Mutations in a minibinder against a Nostoc DUF4440 domain-containing protein

The starting design was a 94-residue minibinder, modelled with its strands and helices lying against a DUF4440 domain-containing protein from Nostoc. All structures and outcomes described here were computed, and none was measured in an experiment.

Target sequence: MGASGRRYSRQYVLDEMEKRYASPEEDTWQTRDFHCLEIAAENYLVTYTLIQGTRITRRSTIWRQTPQGWKIVYHQGTVVENA

Starting design: GLELVGYSVATHKGKEYRIYVFYDSETDEYEIIVFIFDDDDDDDEILGIIEFTIPASSVKELLDELEDGLPDDRDFTAELAMLELFALFILLNQ

Predicted complex (target, then binder):
């Protein structure tokens, strides 16, 4: 059917983003397995794996929403072995 | 022009969020683009797109807050704090 009936699959979108902005930089970072959880009223636990080239760390951050704005009240990074 | 500085993948309530963080050196701003997919479908079409822009000075303020009481961790940058905060906003509004 006609060209105006294009659909955008996951792979097509990811390929276009990579093609449009593909420039592997040493300081380009990636996160994966990103989760957030409300652990108490106005307190949120964020966890993820951070990848910076060959360096892989696991990150945990607690954000608190306060009248003065959002605050980080805890952060820890732990180096993991390269795969 | 825009340069990709990082990206993230998050899963929440059956949806996959792919978050791209770009920096524009001409405007000194970050542009964040989020693509939303169904987590359960291998051949799914995109469910939605979220875009927003934040001045780099606002991101630097997050880092200043971190320096007041957090451990010295050179790998935890203002850009990552920005990602965490905006991912929180996105996920909390689902």

The binder's first strand made backbone hydrogen bonds along target residues T28 to F34. Its second and third strands covered the target helix bearing R10, V13, L14 and M17. Its second helix lay across the target's sheet, where binder E84 hydrogen-bonded to target Y48, T61 and W63, and a nearby loop formed salt bridges with target R55 and R59. All mutations below were in the binder, and each variant was made from the best design so far.

(1) D44E+L85Y changed a loop aspartate, which held target R10 by a salt bridge and a backbone hydrogen bond, and a second-helix leucine lying against target W63 and W70. Engineered into the starting design, the pair was predicted to preserve binding, and it was not carried forward. E44 kept only the backbone bond, while Y85 met the same tryptophans. The salt bridge may have mattered little, or the two changes may have offset each other.

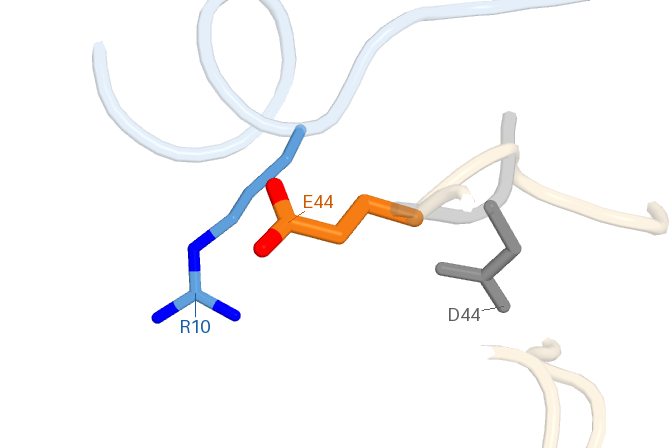
D44E near target R10, with the old side chain in gray, the new one in orange and target residues in blue. The close-ups each come from a single predicted structure, whose polar contacts are dashed; only those that persist from model to model count as bonds in the text.

(2) R18D+A87I replaced a second-strand arginine, which touched target L14 and lay close to the like-charged target R10, and a second-helix alanine resting on target F34. The pair was expected to improve binding and became the best design so far. D18 formed a salt bridge with target R10, and I87 stayed on F34. Turning repulsion into attraction plausibly helped, as might a larger hydrophobic group on the aromatic ring, but neither mutation was tested alone.

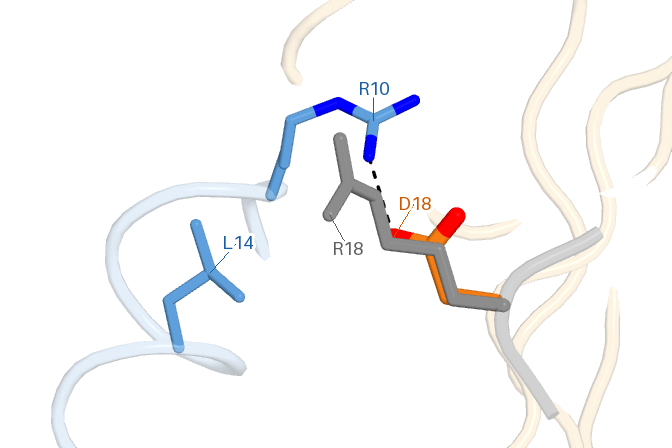
R18D with target R10 and L14.

(3) E84F+L85N altered neighbours in the second helix. E84 had hydrogen-bonded to target Y48, T61 and W63, and L85 had packed against target W63 and W70. This set greatly underperformed the best design so far in predicted binding. The binder shifted, taking F84 to target W29 and N85 to target T31, F34 and Y48. Phenylalanine cannot replace the glutamate's hydrogen bonds, and asparagine is a poor partner for a tryptophan patch, so either change could have contributed.

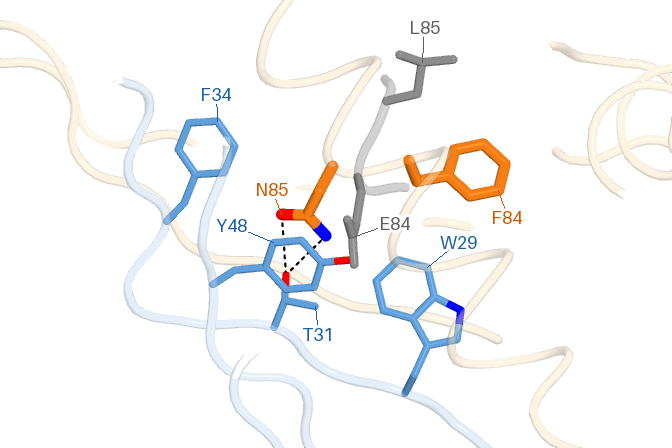
E84F+L85N with target W29, T31, F34 and Y48, the old binder overlaid on the new pose.

(4) F76Y added a hydroxyl to a loop phenylalanine that lay against target I72 and H75. Introduced into this binder, it was a neutral change for predicted binding and was not retained. Y76 touched the same residues, suggesting that the ring supplied the contact and the hydroxyl added little.

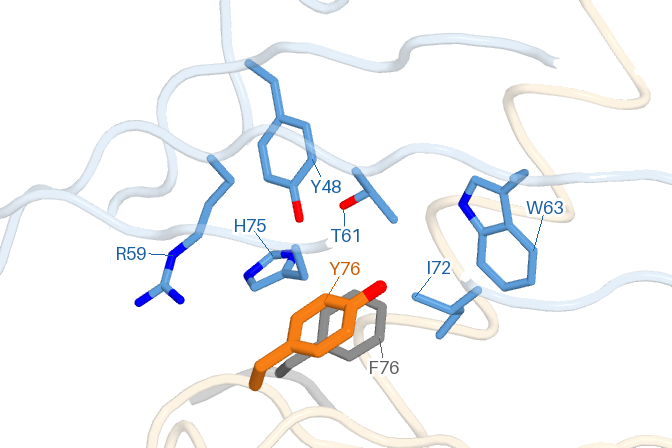
F76Y among target Y48, R59, T61, W63, I72 and H75.

(5) Y20A removed a second-strand ring that covered target L14 and M17. With Y20A in place, predicted binding was far weaker than for the best design so far. A20 made no lasting contact, the binder moved, and the salt bridge from binder E16 to target R10 disappeared. A methyl group was probably too small to cover this hydrophobic face of the target helix.

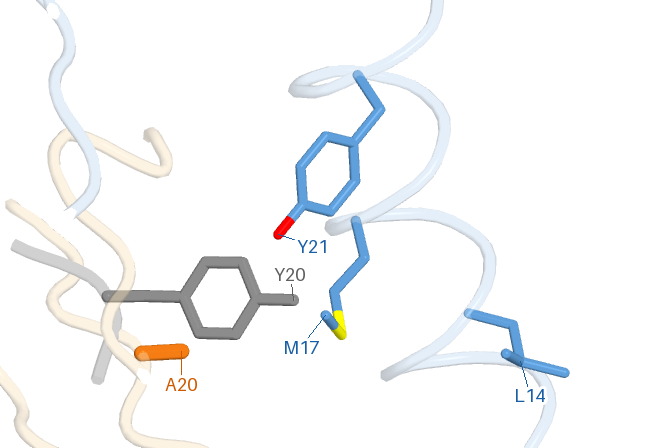
Y20A with target L14, M17 and Y21.

(6) G6R placed a long, positive side chain in the first strand, where glycine had only grazed target T28 and W29. In this variant, predicted recognition of the target improved, and it became the best design so far. R6 lay against target W29 and formed a salt bridge with target D27. Binder L4 and V5 lost backbone bonds, but further along the strand S8, T11 and H12 gained contacts with target F34, H35 and C36, respectively. Arginine probably suited a site offering both an acid and an aromatic face.

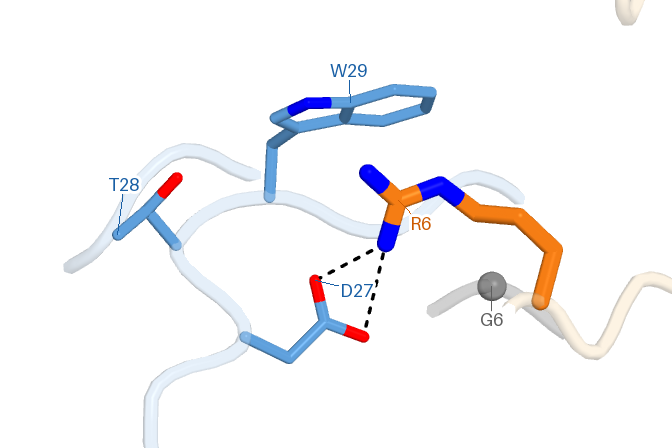
G6R with target D27, T28 and W29.

(7) V9I lengthened a first-strand valine whose backbone hydrogen-bonded to target D33 and F34. Engineered into the best design so far, now carrying G6R+R18D+A87I, the mutation loosened modelled binding. I9 only brushed target T31 to F34 and lacked those bonds. The extra bulk may have disturbed the strand pairing, although the contacts did not show how.

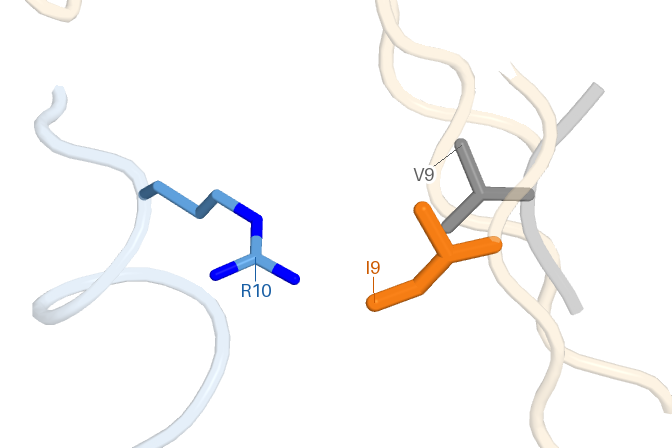
V9I near target R10.

(8) E65D shortened a first-helix glutamate that had no consistent contact with the target. It was expected to weaken binding greatly. D65 made only glancing contact with target K71, so the interface offered little explanation. Aspartate favors helices less than glutamate does and may have unsettled the binder itself.

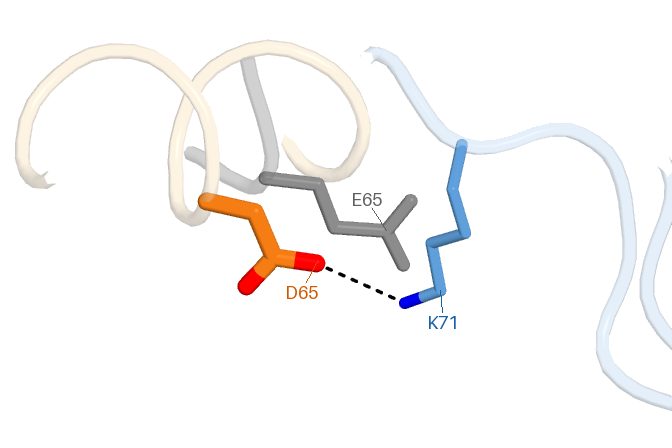
E65D near target K71, the old binder overlaid on the new pose.

(9) S25P+P71D changed two loops: S25 had no regular contact with the target, whereas P71 rested on target I72 and H75. The set fell far below the best design so far in predicted binding. Neither new residue held a contact, and binder H12 lost its hydrogen bond to target C36. Losing the proline's nonpolar packing was a plausible cause, though adding or removing a proline could also have reshaped either loop.

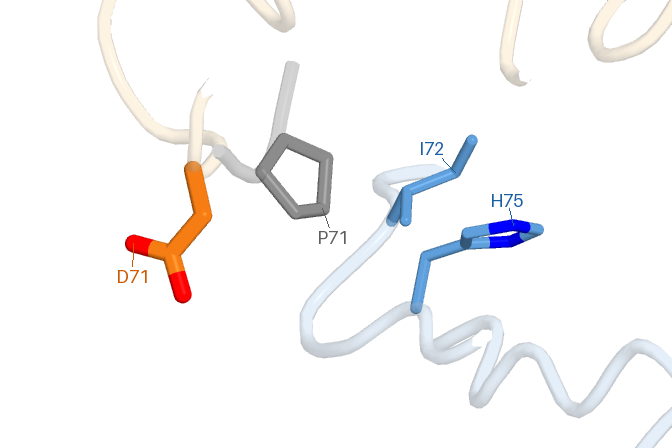
P71D with target I72 and H75.

(10) L70F+D75N replaced a loop leucine that grazed target I72 and a loop aspartate that formed salt bridges with target R55 and R59. Introduced into this binder, the pair was a large setback for predicted binding. F70 only skimmed target H75, and N75 scarcely reached the arginines. Removing the negative charge probably cost the loop its hold, but the share due to L70F was unresolved.

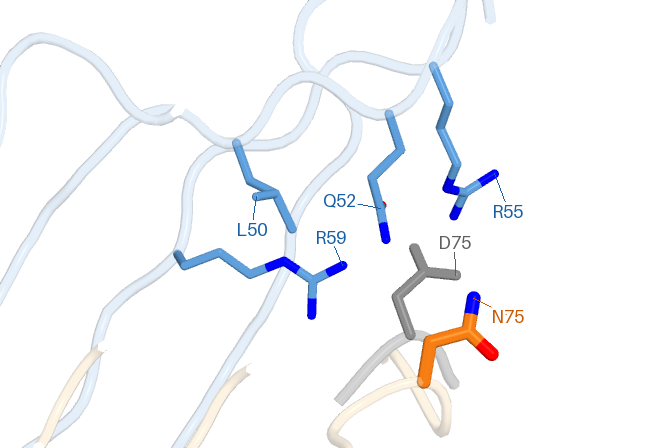
D75N with target L50, Q52, R55 and R59.

(11) V9I+E65D changed both the valine paired with target D33 and F34 and the helical glutamate with no lasting target contact. With both in place, computed binding was much weaker than for the best design so far. I9 now made its backbone bonds to target W29 and T31, and binder S8, T11 and H12 lost contacts with target F34 to C36. The strand appeared to have slipped, and each mutation had already been unfavorable alone.

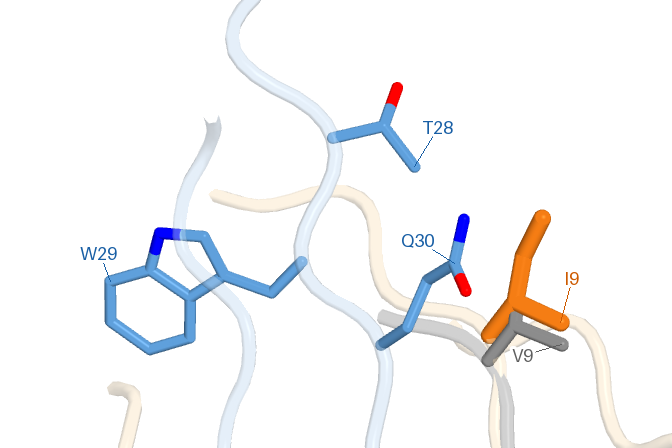
V9I with target T28, W29 and Q30, the old binder overlaid on the new pose.

(12) V9I+E84D combined the same strand mutation with shortening of the glutamate that bonded to target Y48, T61 and W63 and touched target V46. Predicted recognition was poorer than in the best design so far. D84 kept the hydrogen bonds but no longer reached V46. The binder shifted, and I9 again paired with target W29 and T31, so a displaced strand may have contributed.

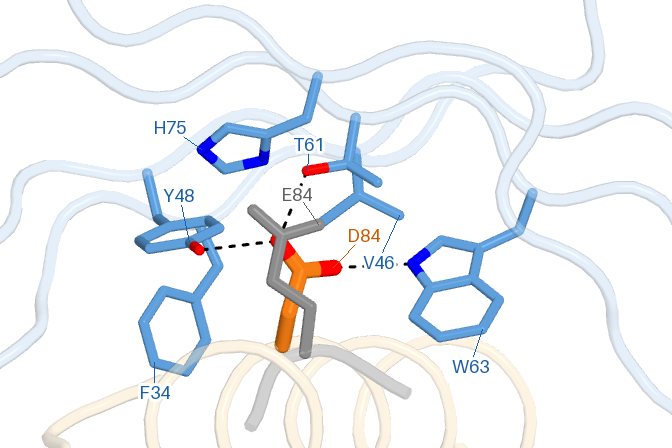
E84D among target F34, V46, Y48, T61, W63 and H75.

(13) S8A+D44G removed a first-strand hydroxyl that hydrogen-bonded to target T31, along with a loop side chain that by now only brushed target Y8 to R10. Engineered into the best design so far, the pair sharply loosened predicted binding. The binder moved, A8 settled on target W29, and binder V9 and T11 lost their backbone bonds to target F34. The serine may have helped to align the strand, although its effect was not isolated.

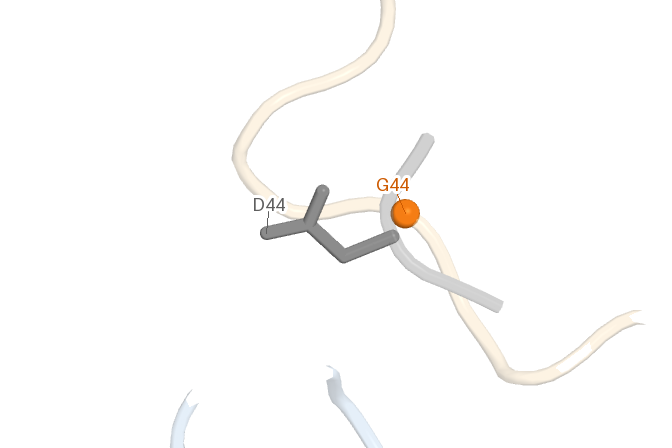
D44G, the old binder overlaid on the new pose, with no target residue close enough to be drawn.

(14) V9I+L85Y enlarged the valine bonded to target D33 and F34 and the leucine lying on target W63 and W70. It was expected to weaken binding greatly. Y85 kept both tryptophan contacts, whereas I9 only grazed target T31. Lost strand pairing probably contributed, but the contacts did not explain why the decline exceeded that of V9I alone.

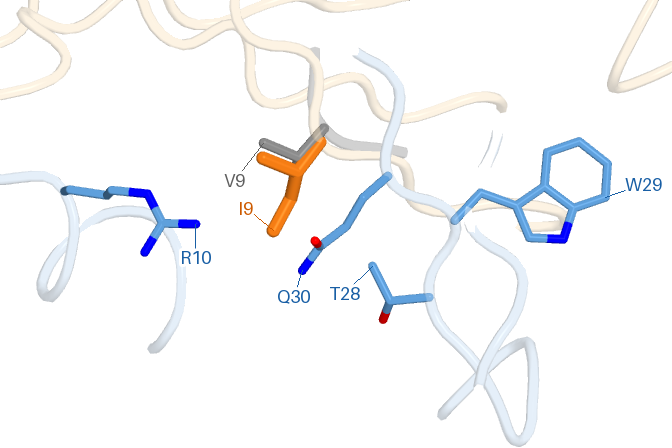
V9I with target R10, T28, W29 and Q30, the old binder overlaid on the new pose.

(15) D44G, taken alone, removed the loop side chain that lightly touched target Y8, S9 and R10. It substantially underperformed the best design so far in predicted binding. G44 was just as marginal a contact, while distant binder residues A10, P71 and D73 lost packing. Since glutamate had been tolerated here in variant 1, glycine may have made the loop too flexible or removed useful charge near target R10. This mutation could have sufficed for the decline in variant 13.

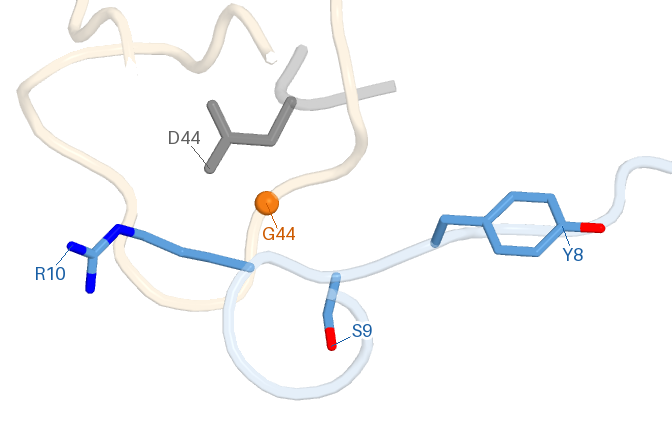
D44G with target Y8, S9 and R10.

(16) E84D, taken alone, shortened the glutamate that sat among target V46, Y48, T61 and W63. Introduced into this binder, it was a major setback for predicted binding. D84 retained the hydrogen bonds but lost V46, and the binder shifted, breaking bonds from its S8 and V9 to target T31 and F34. The shorter acid may have reached its partners only by displacing the binder. Why variant 12 suffered less was not apparent from the contacts.

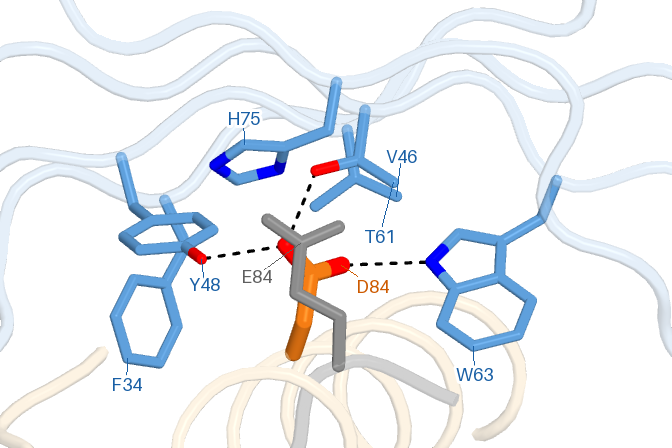
E84D with target F34, V46, Y48, T61, W63 and H75.

(17) A10M enlarged a first-strand alanine that rested on target F34. With A10M in place, modelled binding was far weaker than for the best design so far. M10 still touched that ring, but binder V9 and T11 lost their backbone bonds to F34. The longer side chain probably crowded the space between the paired strands.

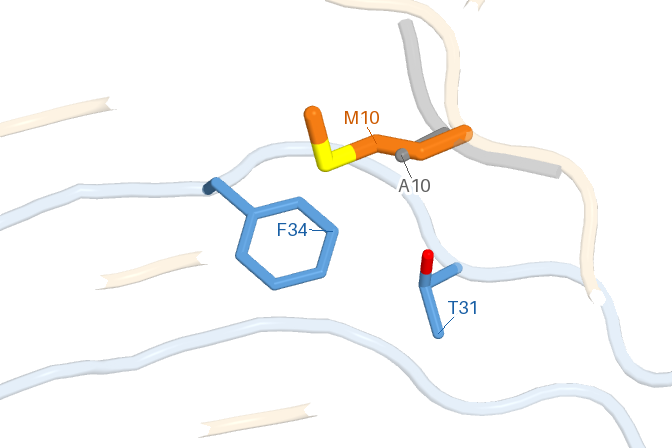
A10M with target T31 and F34, the old binder overlaid on the new pose.

(18) D75N+L80A neutralized the aspartate paired with target R55 and R59 and trimmed a second-helix leucine lying against target W29, Y48 and L50. Predicted recognition was much poorer than in the best design so far. N75 had only a backbone hydrogen bond with target R59, A80 hardly reached target W29, and the binder shifted. Lost charge pairing and lost hydrophobic packing were both plausible causes.

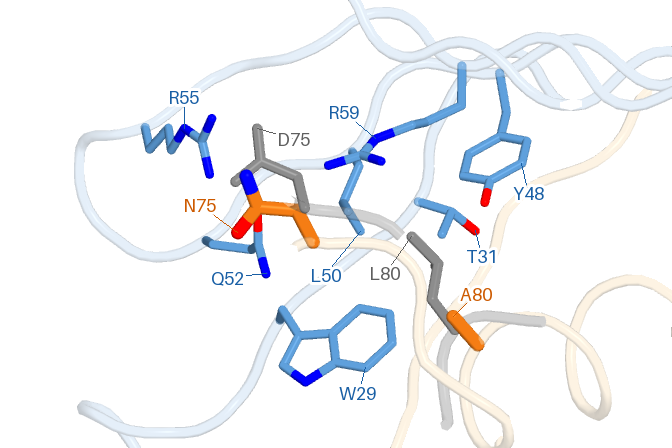
D75N+L80A with target W29, T31, Y48, L50, Q52, R55 and R59.

The best design overall was variant 6, carrying G6R+R18D+A87I. It was predicted to bind far better than the starting design, and its interface was modelled with confidence.

Final design: GLELVRYSVATHKGKEYDIYVFYDSETDEYEIIVFIFDDDDDDDEILGIIEFTIPASSVKELLDELEDGLPDDRDFTAELAMLELFILFILLNQ

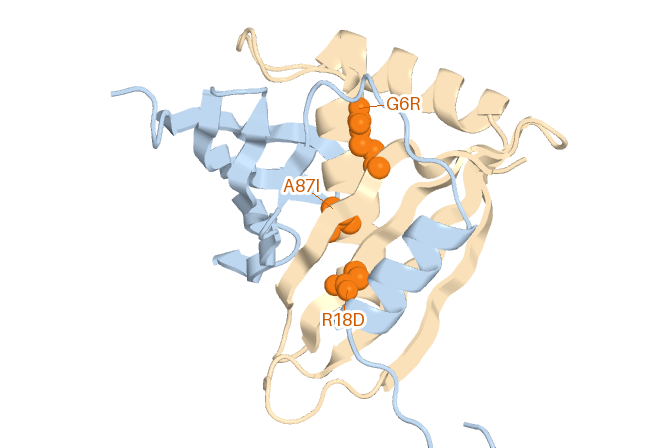
The whole final complex, with the target in pale blue, the binder in pale orange and side chains that differ from the start as orange spheres.

The predictions favored a first strand paired closely with target T31 to C36, with arginine at binder position 6 to meet target D27 and W29. Valine at 9 and alanine at 10 were preferred to the larger residues tried. On the target helix, they favored a large side chain such as tyrosine at binder position 20 to cover target M17. On the sheet, glutamate at binder position 84 suited target Y48, T61 and W63 better than aspartate did.

Evidence from paired mutations was less direct. It supported acids at binder positions 18 and 75, facing target R10 and the R55/R59 pair, and serine at 8 beside target T31. It also supported nonpolar packing from binder P71, L80, L85 and I87. Either phenylalanine or tyrosine served at 76. The changes to avoid, by these predictions, were crowding the paired strand, trimming hydrophobic contacts and removing acids near the target's arginines. D44G and E65D were also strongly disfavored, although those positions made little direct contact with the target.